Engineer: The binder covers a helix and nearby loops on a phage integrase family protein from Geodermatophilus amargosae, a surface where a tryptophan and a leucine lie among several arginines.

The target sequence is MATTDQVFALHDAVAEHLRPAMLLGAFAGLRTAEVVGLRVVDVDLEAGVVTPVQQAGAMPLKSAMSGESIPIPVELVDQLAAAMRRFPGHTVVTDGMRGPSSTWAIERAVLAARRKGVGLPEDFRFHDLRHSCASLLTSRGRT

The starting binder, an 86-residue miniprotein, is SKKDLFIKNLVKLLKEKGFSEEVIKTVEEDAKEILYDEDDYEELRSTENNVNSFAREEGGDYDNPEEVKKMKEALLEAFKKAEEEA

Predicted complex (target, then binder):
């Protein structure tokens, strides 16, 4: 389970165009494939929701919870809006060059952050951010 | 497992294609860490964007399209061999 401090240590350690991926994992509970597949049209900034309907490579989502709108905190709305302005593309998370990111790039970024010694467990993986989504909502005092 | 066969074949193919021992070691270490289970392997194999990212990032030099091409060829062949052997 990732702590708030670990989430932001990871966020600060990765390339700027990959930072929204870490926040989506932690605050929206998305898997890497869902993060990569999340399109700009799948984000409703005004309503404060994201609706992941496909994965990396346009593969269908496997679970019944996939494709449902997920409410996100206002702080995440602000961060996604800024990222989409700074790194434009068809997807929310890009390769920094208007193209889509990849699950490989995201997982490699987590691995590189671990190796820098930013306070992550030795076996920390991107999917551990999903557990922190529930934990961060509780620990941030949001009710 | 297909993941383990893939990594084994990839390392062999990179040696055959003349990649340095340092690059091959890095690729092997990264693959073992990132490809945690068979679902991770399948996601890599089935997604062109992941293969392209792997080739650019593990090949080491965005400015050398020949190195990126050789890495991508090795990846595609390693997938084929792992699927055939499994």
């Amino acid at each position: 389970m990732a702590t708030t401090d670990q989430v932001f240590a990871l966020h600060d350690a990765v390339a700027e165009h990959l930072r929204p991926a870490m926040l989506l994992g932690a605050f929206a509970g998305l898997r890497t494939a869902e993060v990569v597949g999340l399109r700009v049209v799948d984000v409703d900034l005004e309503a404060g929701v994201v609706t992941p309907v496909q994965q990396a490579g346009a593969m269908p989502l496997k679970s019944a919870m996939s494709g449902e709108s997920i409410p996100i905190p206002v702080e995440l709305v602000d961060q996604l809006a800024a990222a989409m302005r700074r790194f434009p593309g068809h997807t929310v998370v890009t390769d920094g060059m208007r193209g889509p990111s990849s699950t490989w790039a995201i997982e490699r970024a987590v691995l590189a952050a671990r190796r820098k010694g930013v306070g992550l467990p030795e076996d920390f993986r991107f999917h551990d951010l999903r557990h922190s989504c529930a934990s961060l909502l509780t620990s941030r005092g949001r009710t | 497992s297909k993941k383990d066969l893939f990594i084994k074949n990839l390392v062999k193919l990179l040696k055959e294609k003349g990649f340095s021992e340092e690059v091959i070691k890095t690729v092997e270490e990264d693959a073992k860490e990132i490809l945690y289970d068979e679902d991770d392997y399948e996601e890599l194999r089935s997604t062109e964007n992941n293969v392209n990212s792997f080739a650019r990032e593990e090949g080491g030099d965005y400015d050398n399209p020949e190195e990126v091409k050789k890495m991508k060829e090795a990846l595609l062949e390693a997938f084929k061999k792992a699927e055939e052997e499994a």

Analyst: All structures and binding effects here are computed, and none has been tested experimentally. The binder's second and fourth helices supply most of the contacts, meeting the target from T103 to R115.

Engineer: Take E29D/E33H. Binder E29 grazes target R115, while E33 rests on target L111 and forms a salt bridge with R114.

Analyst: The modelled interface improves, and this becomes the working design. D29 still grazes R115, and H33 keeps L111 but loses the salt bridge. The contacts don't explain the gain, and neither change can be credited alone.

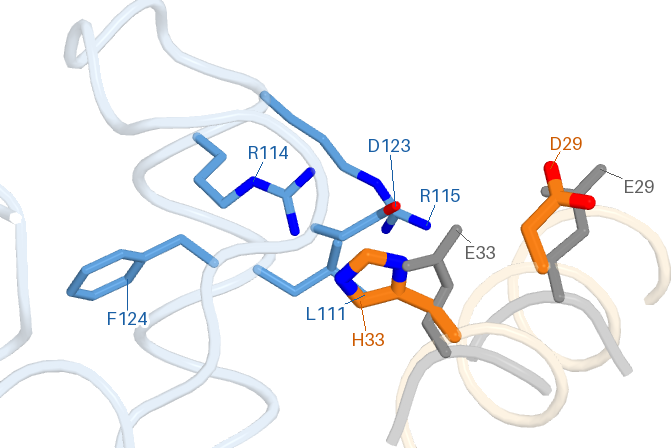
E29D/E33H near target L111, R114 and R115, with old side chains gray, new ones orange and target residues blue. Dashes in these pictures mark polar contacts in a single prediction; the text follows the consensus of the predictions, so the two can differ.

Engineer: What about D30S/I34A/E58N? D30 pairs with target R108 and R115 and touches L111. I34 lies against W104, E107, R108 and L111, and E58 meets W104 and pairs with R108.

Analyst: The modelled interface deteriorates sharply, leaving no reliable pose. Removing acidic partners and hydrophobic bulk together probably costs too much.

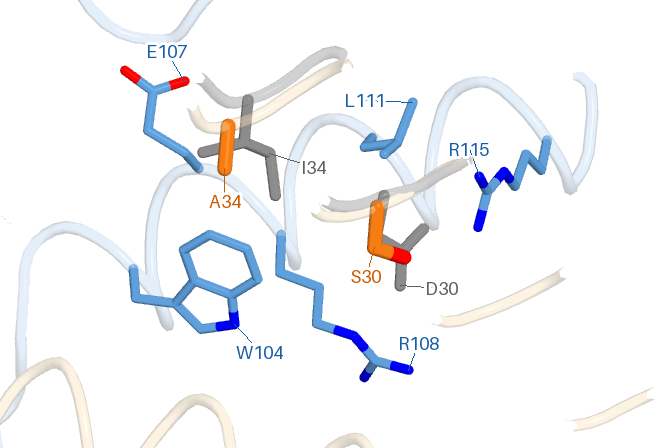
I34A and D30S laid onto the earlier pose, by target W104, R108, L111 and R115.

Engineer: And H33D, where the histidine rests on target L111?

Analyst: The modelled interface deteriorates. D33 keeps L111 and gains a salt bridge to R114, so an added charge pair is no guarantee of progress. The contacts leave the cause unclear.

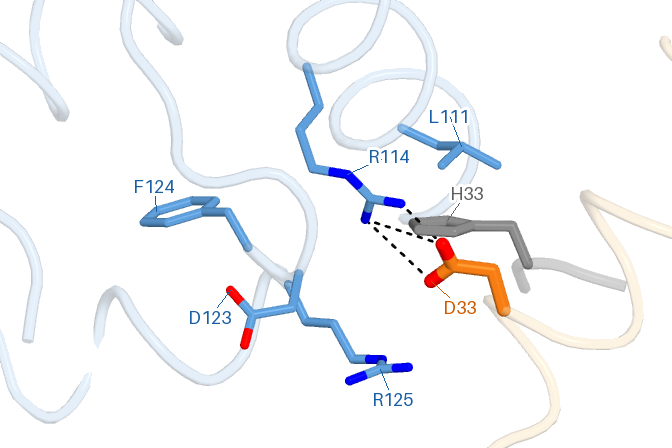
H33D beside target L111, R114 and R125.

Engineer: Consider H33E/N50D. H33 touches target L111. N50 hydrogen-bonds to target T103 and the backbone of T103 and W104, and leans on W104.

Analyst: There is a large deterioration in the modelled interface. E33 pairs with R114 and its backbone bonds to R125, but D50 loses its hold on W104. Aspartate lacks asparagine's hydrogen-bond donor, which may matter, though the changes aren't separated.

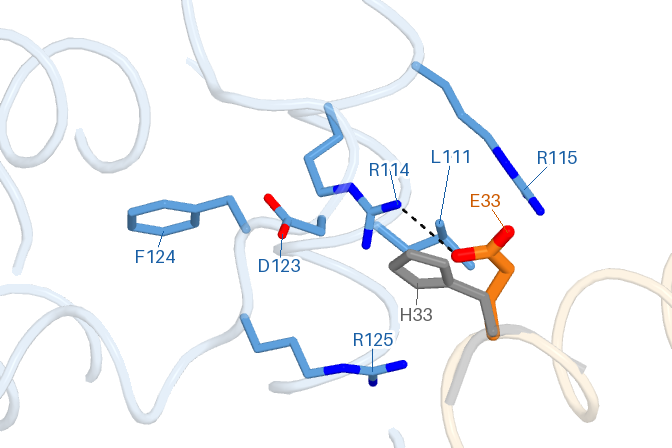
H33E among target L111, R114 and R125.

Engineer: How does A31V fare? The alanine only brushes target W104.

Analyst: It improves the modelled interface and joins the working design. V31 also just brushes W104. Extra hydrophobic bulk may fill space beside the ring, but the contacts show no clear difference.

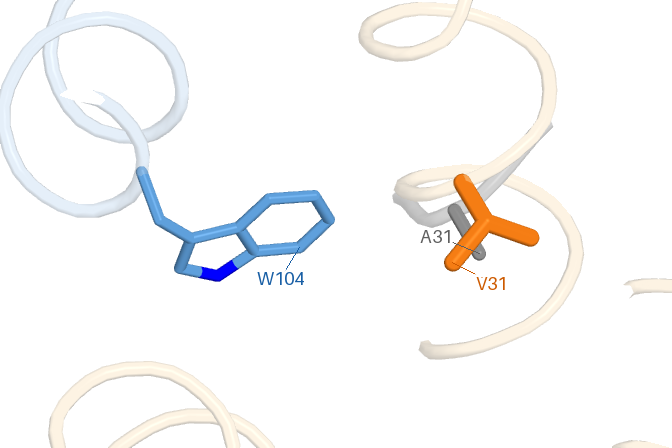
A31V next to target W104.

Engineer: Now E43N/L44A/E58D. E43 skims target T103, L44 sits against W104, and E58 contacts W104 and pairs with R108.

Analyst: The modelled interface deteriorates badly. N43 skims target M59, A44 still touches W104, and D58 keeps its salt bridge but no longer packs against W104 or R108. Shorter side chains plausibly leave the tryptophan less snugly enclosed.

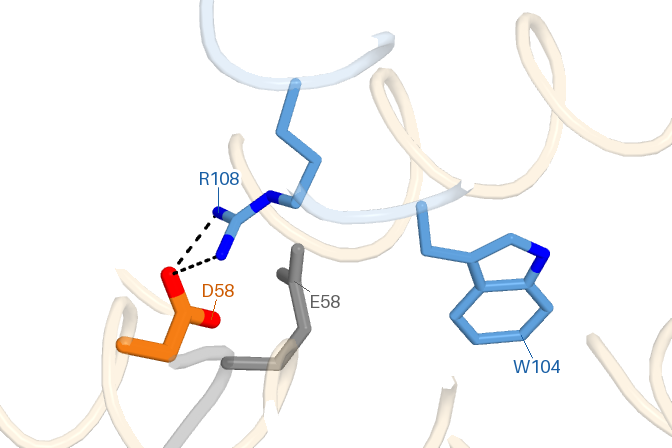
E58D with target W104 and R108.

Engineer: What happens with H33R/E43S/F54M? H33 touches target L111, E43 skims T103, and F54 lies against W104.

Analyst: This variant's modelled interface deteriorates. R33 reaches L111 and R125 but brings positive charge close to R114. S43 grazes target A33 and Q55, and M54 stays on W104. Repulsion or the lost aromatic ring could be responsible.

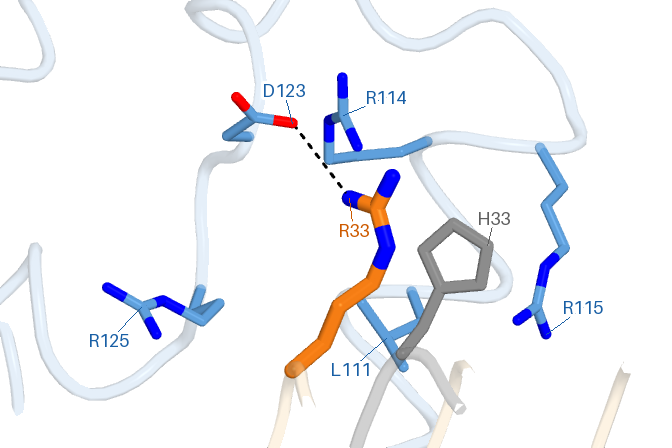
H33R near target L111, R114 and R125.

Engineer: Take Y36L/L44D/N49Q. Y36 rests on target R125, L44 on W104, and N49 hydrogen-bonds to the backbone of S101.

Analyst: The deterioration is severe, and the modelled interface has no dependable pose. Putting a charge where leucine meets the tryptophan is a likely contributor, though it isn't isolated.

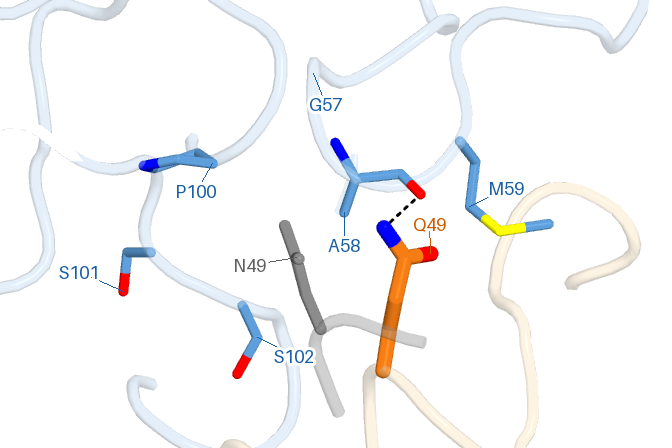
N49Q by target P100, S101 and S102.

Engineer: And N49H/F54L, replacing the asparagine bonded to target S101 and the phenylalanine against W104?

Analyst: The modelled interface deteriorates. H49 bonds to the backbone of P100 and S101 and touches P100 and S102, while L54 stays on W104. However, binder N50 loses its W104 contacts, which may outweigh the additions.

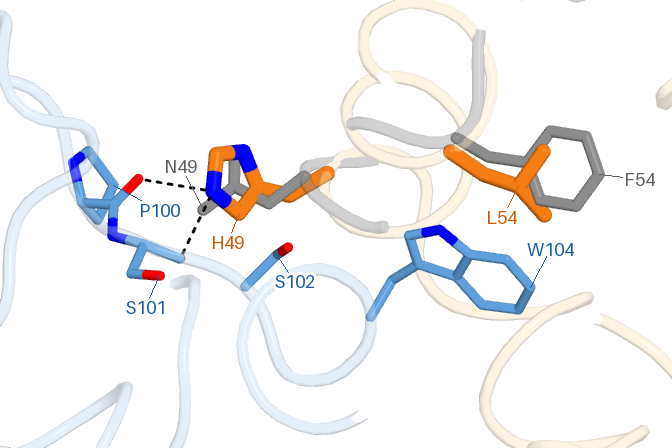
N49H/F54L with target P100, S101, S102 and W104.

Engineer: Consider D29N/I34M/E58D. D29 now pairs with target R115, I34 spans W104, E107, R108 and L111, and E58 touches W104 and pairs with R108.

Analyst: The pose shifts and the modelled interface deteriorates markedly. N29 has no lasting contact, M34 loses L111, and D58 makes only glancing contacts. Losing salt bridges to R108 and R115 probably helps dislodge the binder.

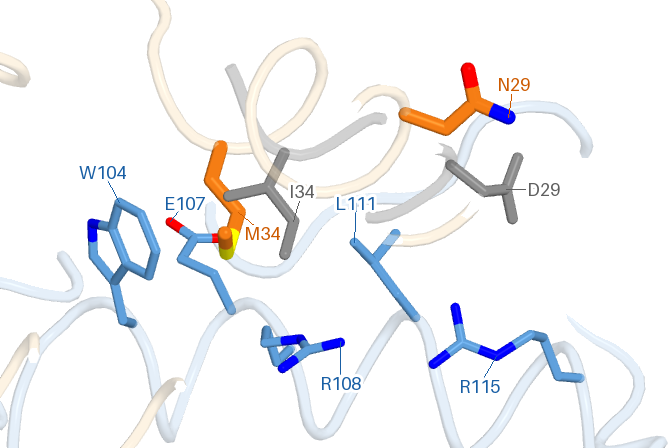
I34M and D29N along target W104, R108, L111 and R115.

Engineer: What of Y36D alone? The tyrosine rests on target R125.

Analyst: The modelled interface is essentially unchanged, so the working design keeps tyrosine. D36 forms a salt bridge with R125, apparently an even trade for the ring's packing.

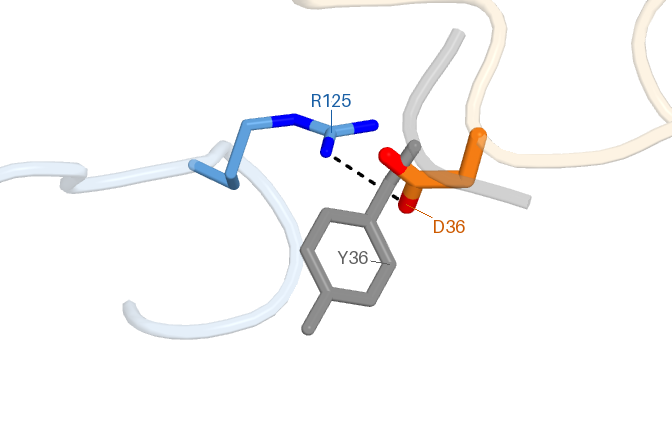
Y36D beside target R125.

Engineer: And N50H? The asparagine hydrogen-bonds to target T103 and the backbone of T103 and W104, and touches W104.

Analyst: That change alone makes the modelled interface deteriorate greatly. H50 touches S102 and T103 and keeps a bond to T103, but the backbone bonds and W104 packing vanish. Backbone groups at the start of a helix often need partners, and asparagine's compact amide seems to fit them where the ring cannot.

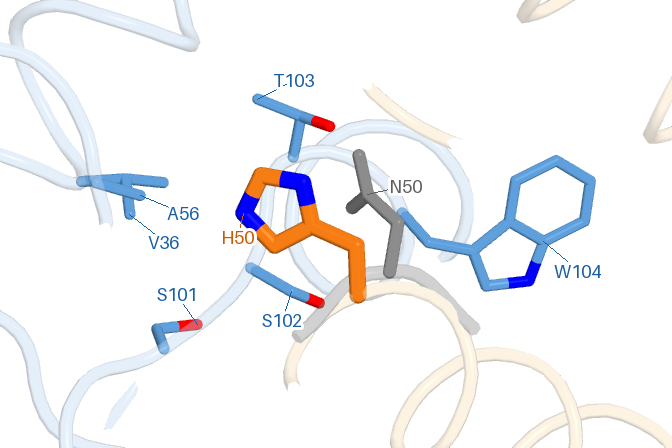
N50H near target S102, T103 and W104.

Engineer: Now V27T/H33E/Y36D. V27 has no lasting target contact, H33 touches target L111, and Y36 touches R125.

Analyst: Here the modelled interface improves, and all three changes enter the working design. E33 packs against L111 and R125, pairs with R114, and bonds to R125 through its backbone. D36 only grazes R125, and T27 makes no stable contact. Glutamate's reach may help, but no change earns sole credit. Its presence here also points to N50D as the trouble in H33E/N50D.

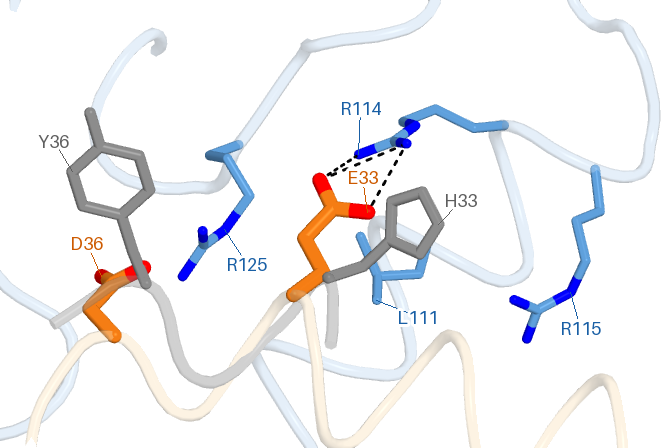
H33E and Y36D with target L111, R114 and R125.

Engineer: What about I34S/D36Y/N50D? I34 lies across target W104, E107, R108 and L111, D36 grazes R125, and N50 bonds to T103 and W104.

Analyst: The modelled interface deteriorates drastically, and no credible pose emerges. Disturbing both the hydrophobic packing at 34 and the hydrogen bonding at 50 is the likely cause.

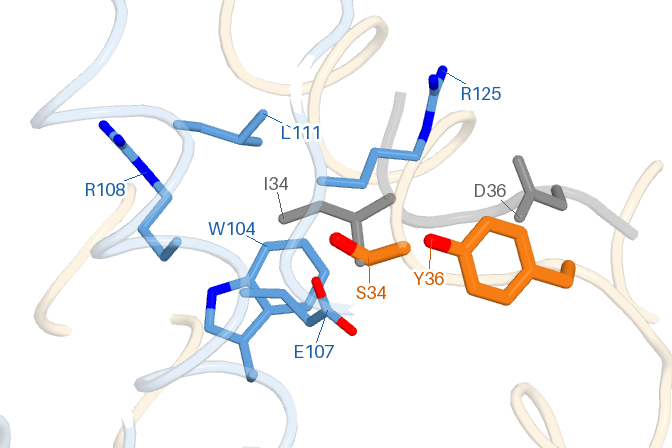
I34S and D36Y near target W104, L111 and R125.

Engineer: And I34V by itself, at that same contact with target W104, E107, R108 and L111?

Analyst: The modelled interface deteriorates. V34 keeps W104 and E107 but loses R108 and L111, and binder L35 and E58 each lose a contact with W104. Isoleucine's extra carbon seems needed to span this patch.

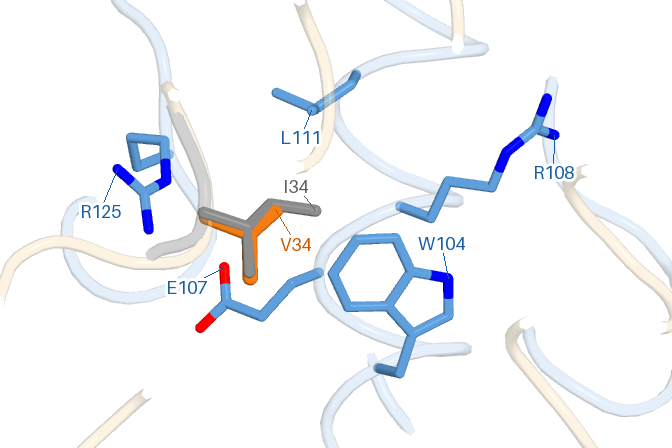
I34V with target W104, E107, R108 and L111.

Engineer: Take T26D/N50S. T26 brushes target R108 and R115, and N50 holds T103 and W104.

Analyst: A steep deterioration of the modelled interface follows. D26 finds no stable partner, and S50 bonds to T103 but lets go of W104. Aspartate and histidine lose the same contacts, suggesting that this link matters, although T26D may contribute.

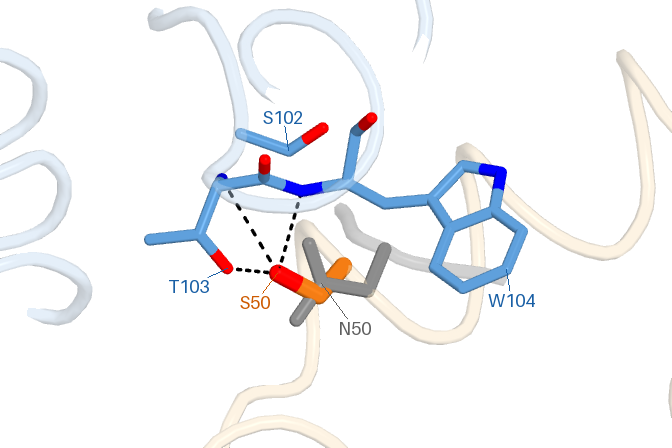
N50S by target S102, T103 and W104.

Engineer: How about L35Y? This loop leucine sits against target W104.

Analyst: The modelled interface deteriorates substantially. Y35 still touches W104, but binder L44 loses its packing there and E58 its hydrogen bond. The larger ring probably crowds its neighbours around the tryptophan.

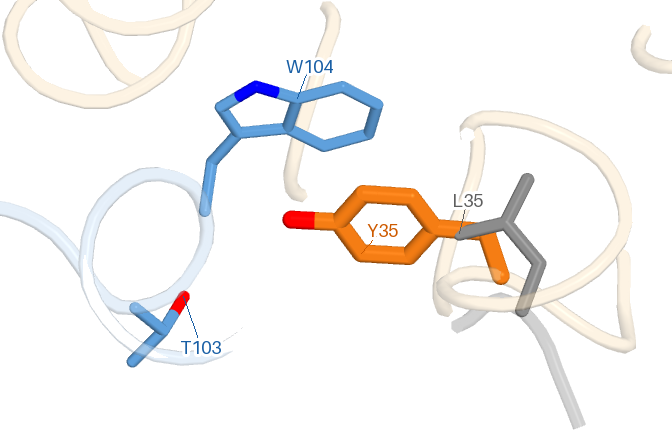
L35Y beside target T103 and W104.

Engineer: Consider V31P/F54D/R56Y. V31 now packs against target W104, as does F54, and R56 rests on M97.

Analyst: The modelled interface deteriorates heavily, with no trustworthy pose. Proline may distort the binder's second helix, and aspartate puts charge into a hydrophobic contact, but their effects can't be separated.

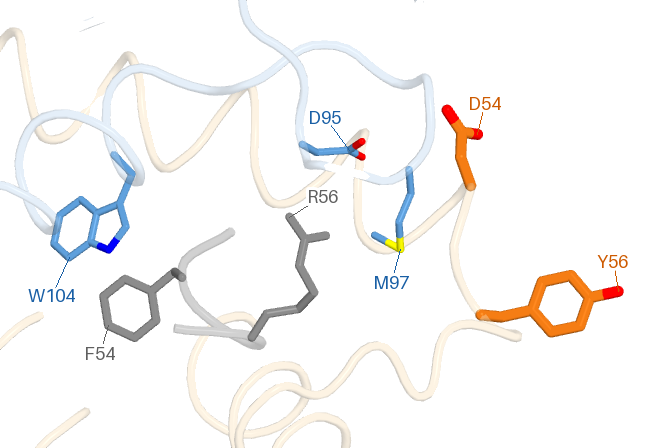
R56Y and F54D laid onto the earlier pose, by target D95, M97 and W104.

Engineer: And D30E/E57A? D30 pairs with target R108 and R115 and touches L111. E57 holds R108 through packing, a salt bridge and a backbone hydrogen bond.

Analyst: The modelled interface deteriorates by a wide margin. E30 keeps its salt bridges, but A57 scarcely reaches R108, and binder E33 loses R125. The weakened grip on R108 is a plausible cause, though the longer E30 may also disturb the fit.

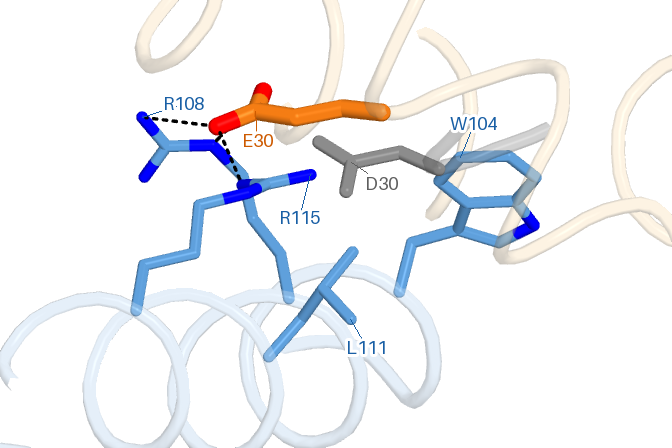
D30E among target R108, L111 and R115.

Engineer: Which design comes out best overall?

Analyst: The one carrying V27T/E29D/A31V/Y36D, with position 33 back at its original glutamate. Its modelled interface is greatly improved over the start and is predicted with confidence.

Its sequence is SKKDLFIKNLVKLLKEKGFSEEVIKTTEDDVKEILDDEDDYEELRSTENNVNSFAREEGGDYDNPEEVKKMKEALLEAFKKAEEEA

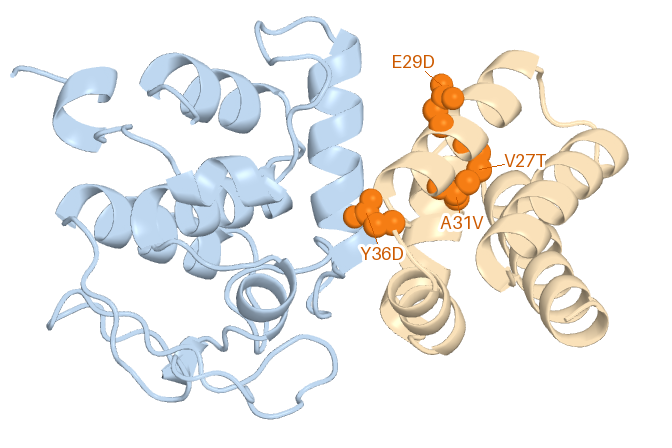
The final complex, with the target pale blue, the binder pale orange and side chains that differ from the start as orange spheres.

Engineer: So what does this target want from a binder?

Analyst: The predictions favor a fitted hydrophobic pocket around target W104, made from binder V31, I34, L35, L44 and F54. Size matters: valine is preferred to alanine at 31, isoleucine to valine at 34, and leucine to tyrosine at 35. They also favor asparagine at 50, bonded to the backbone of target T103 and W104, with binder N49 and S53 bonding to the adjoining loop.

Around that core, the models favor acidic side chains facing the target's arginines: D30 for R108 and R115, E57 and E58 for R108, and E33 for R114. Support for these comes from contacts and combined changes, so their individual worth is less certain. Histidine also serves at 33, and 36 accepts tyrosine or aspartate.

The predictions argue against replacing N50, shrinking I34 or enlarging L35, and more tentatively against charge inside the pocket, arginine at 33 or shorter side chains at 57 and 58. An extra salt bridge does not by itself promise stronger predicted binding.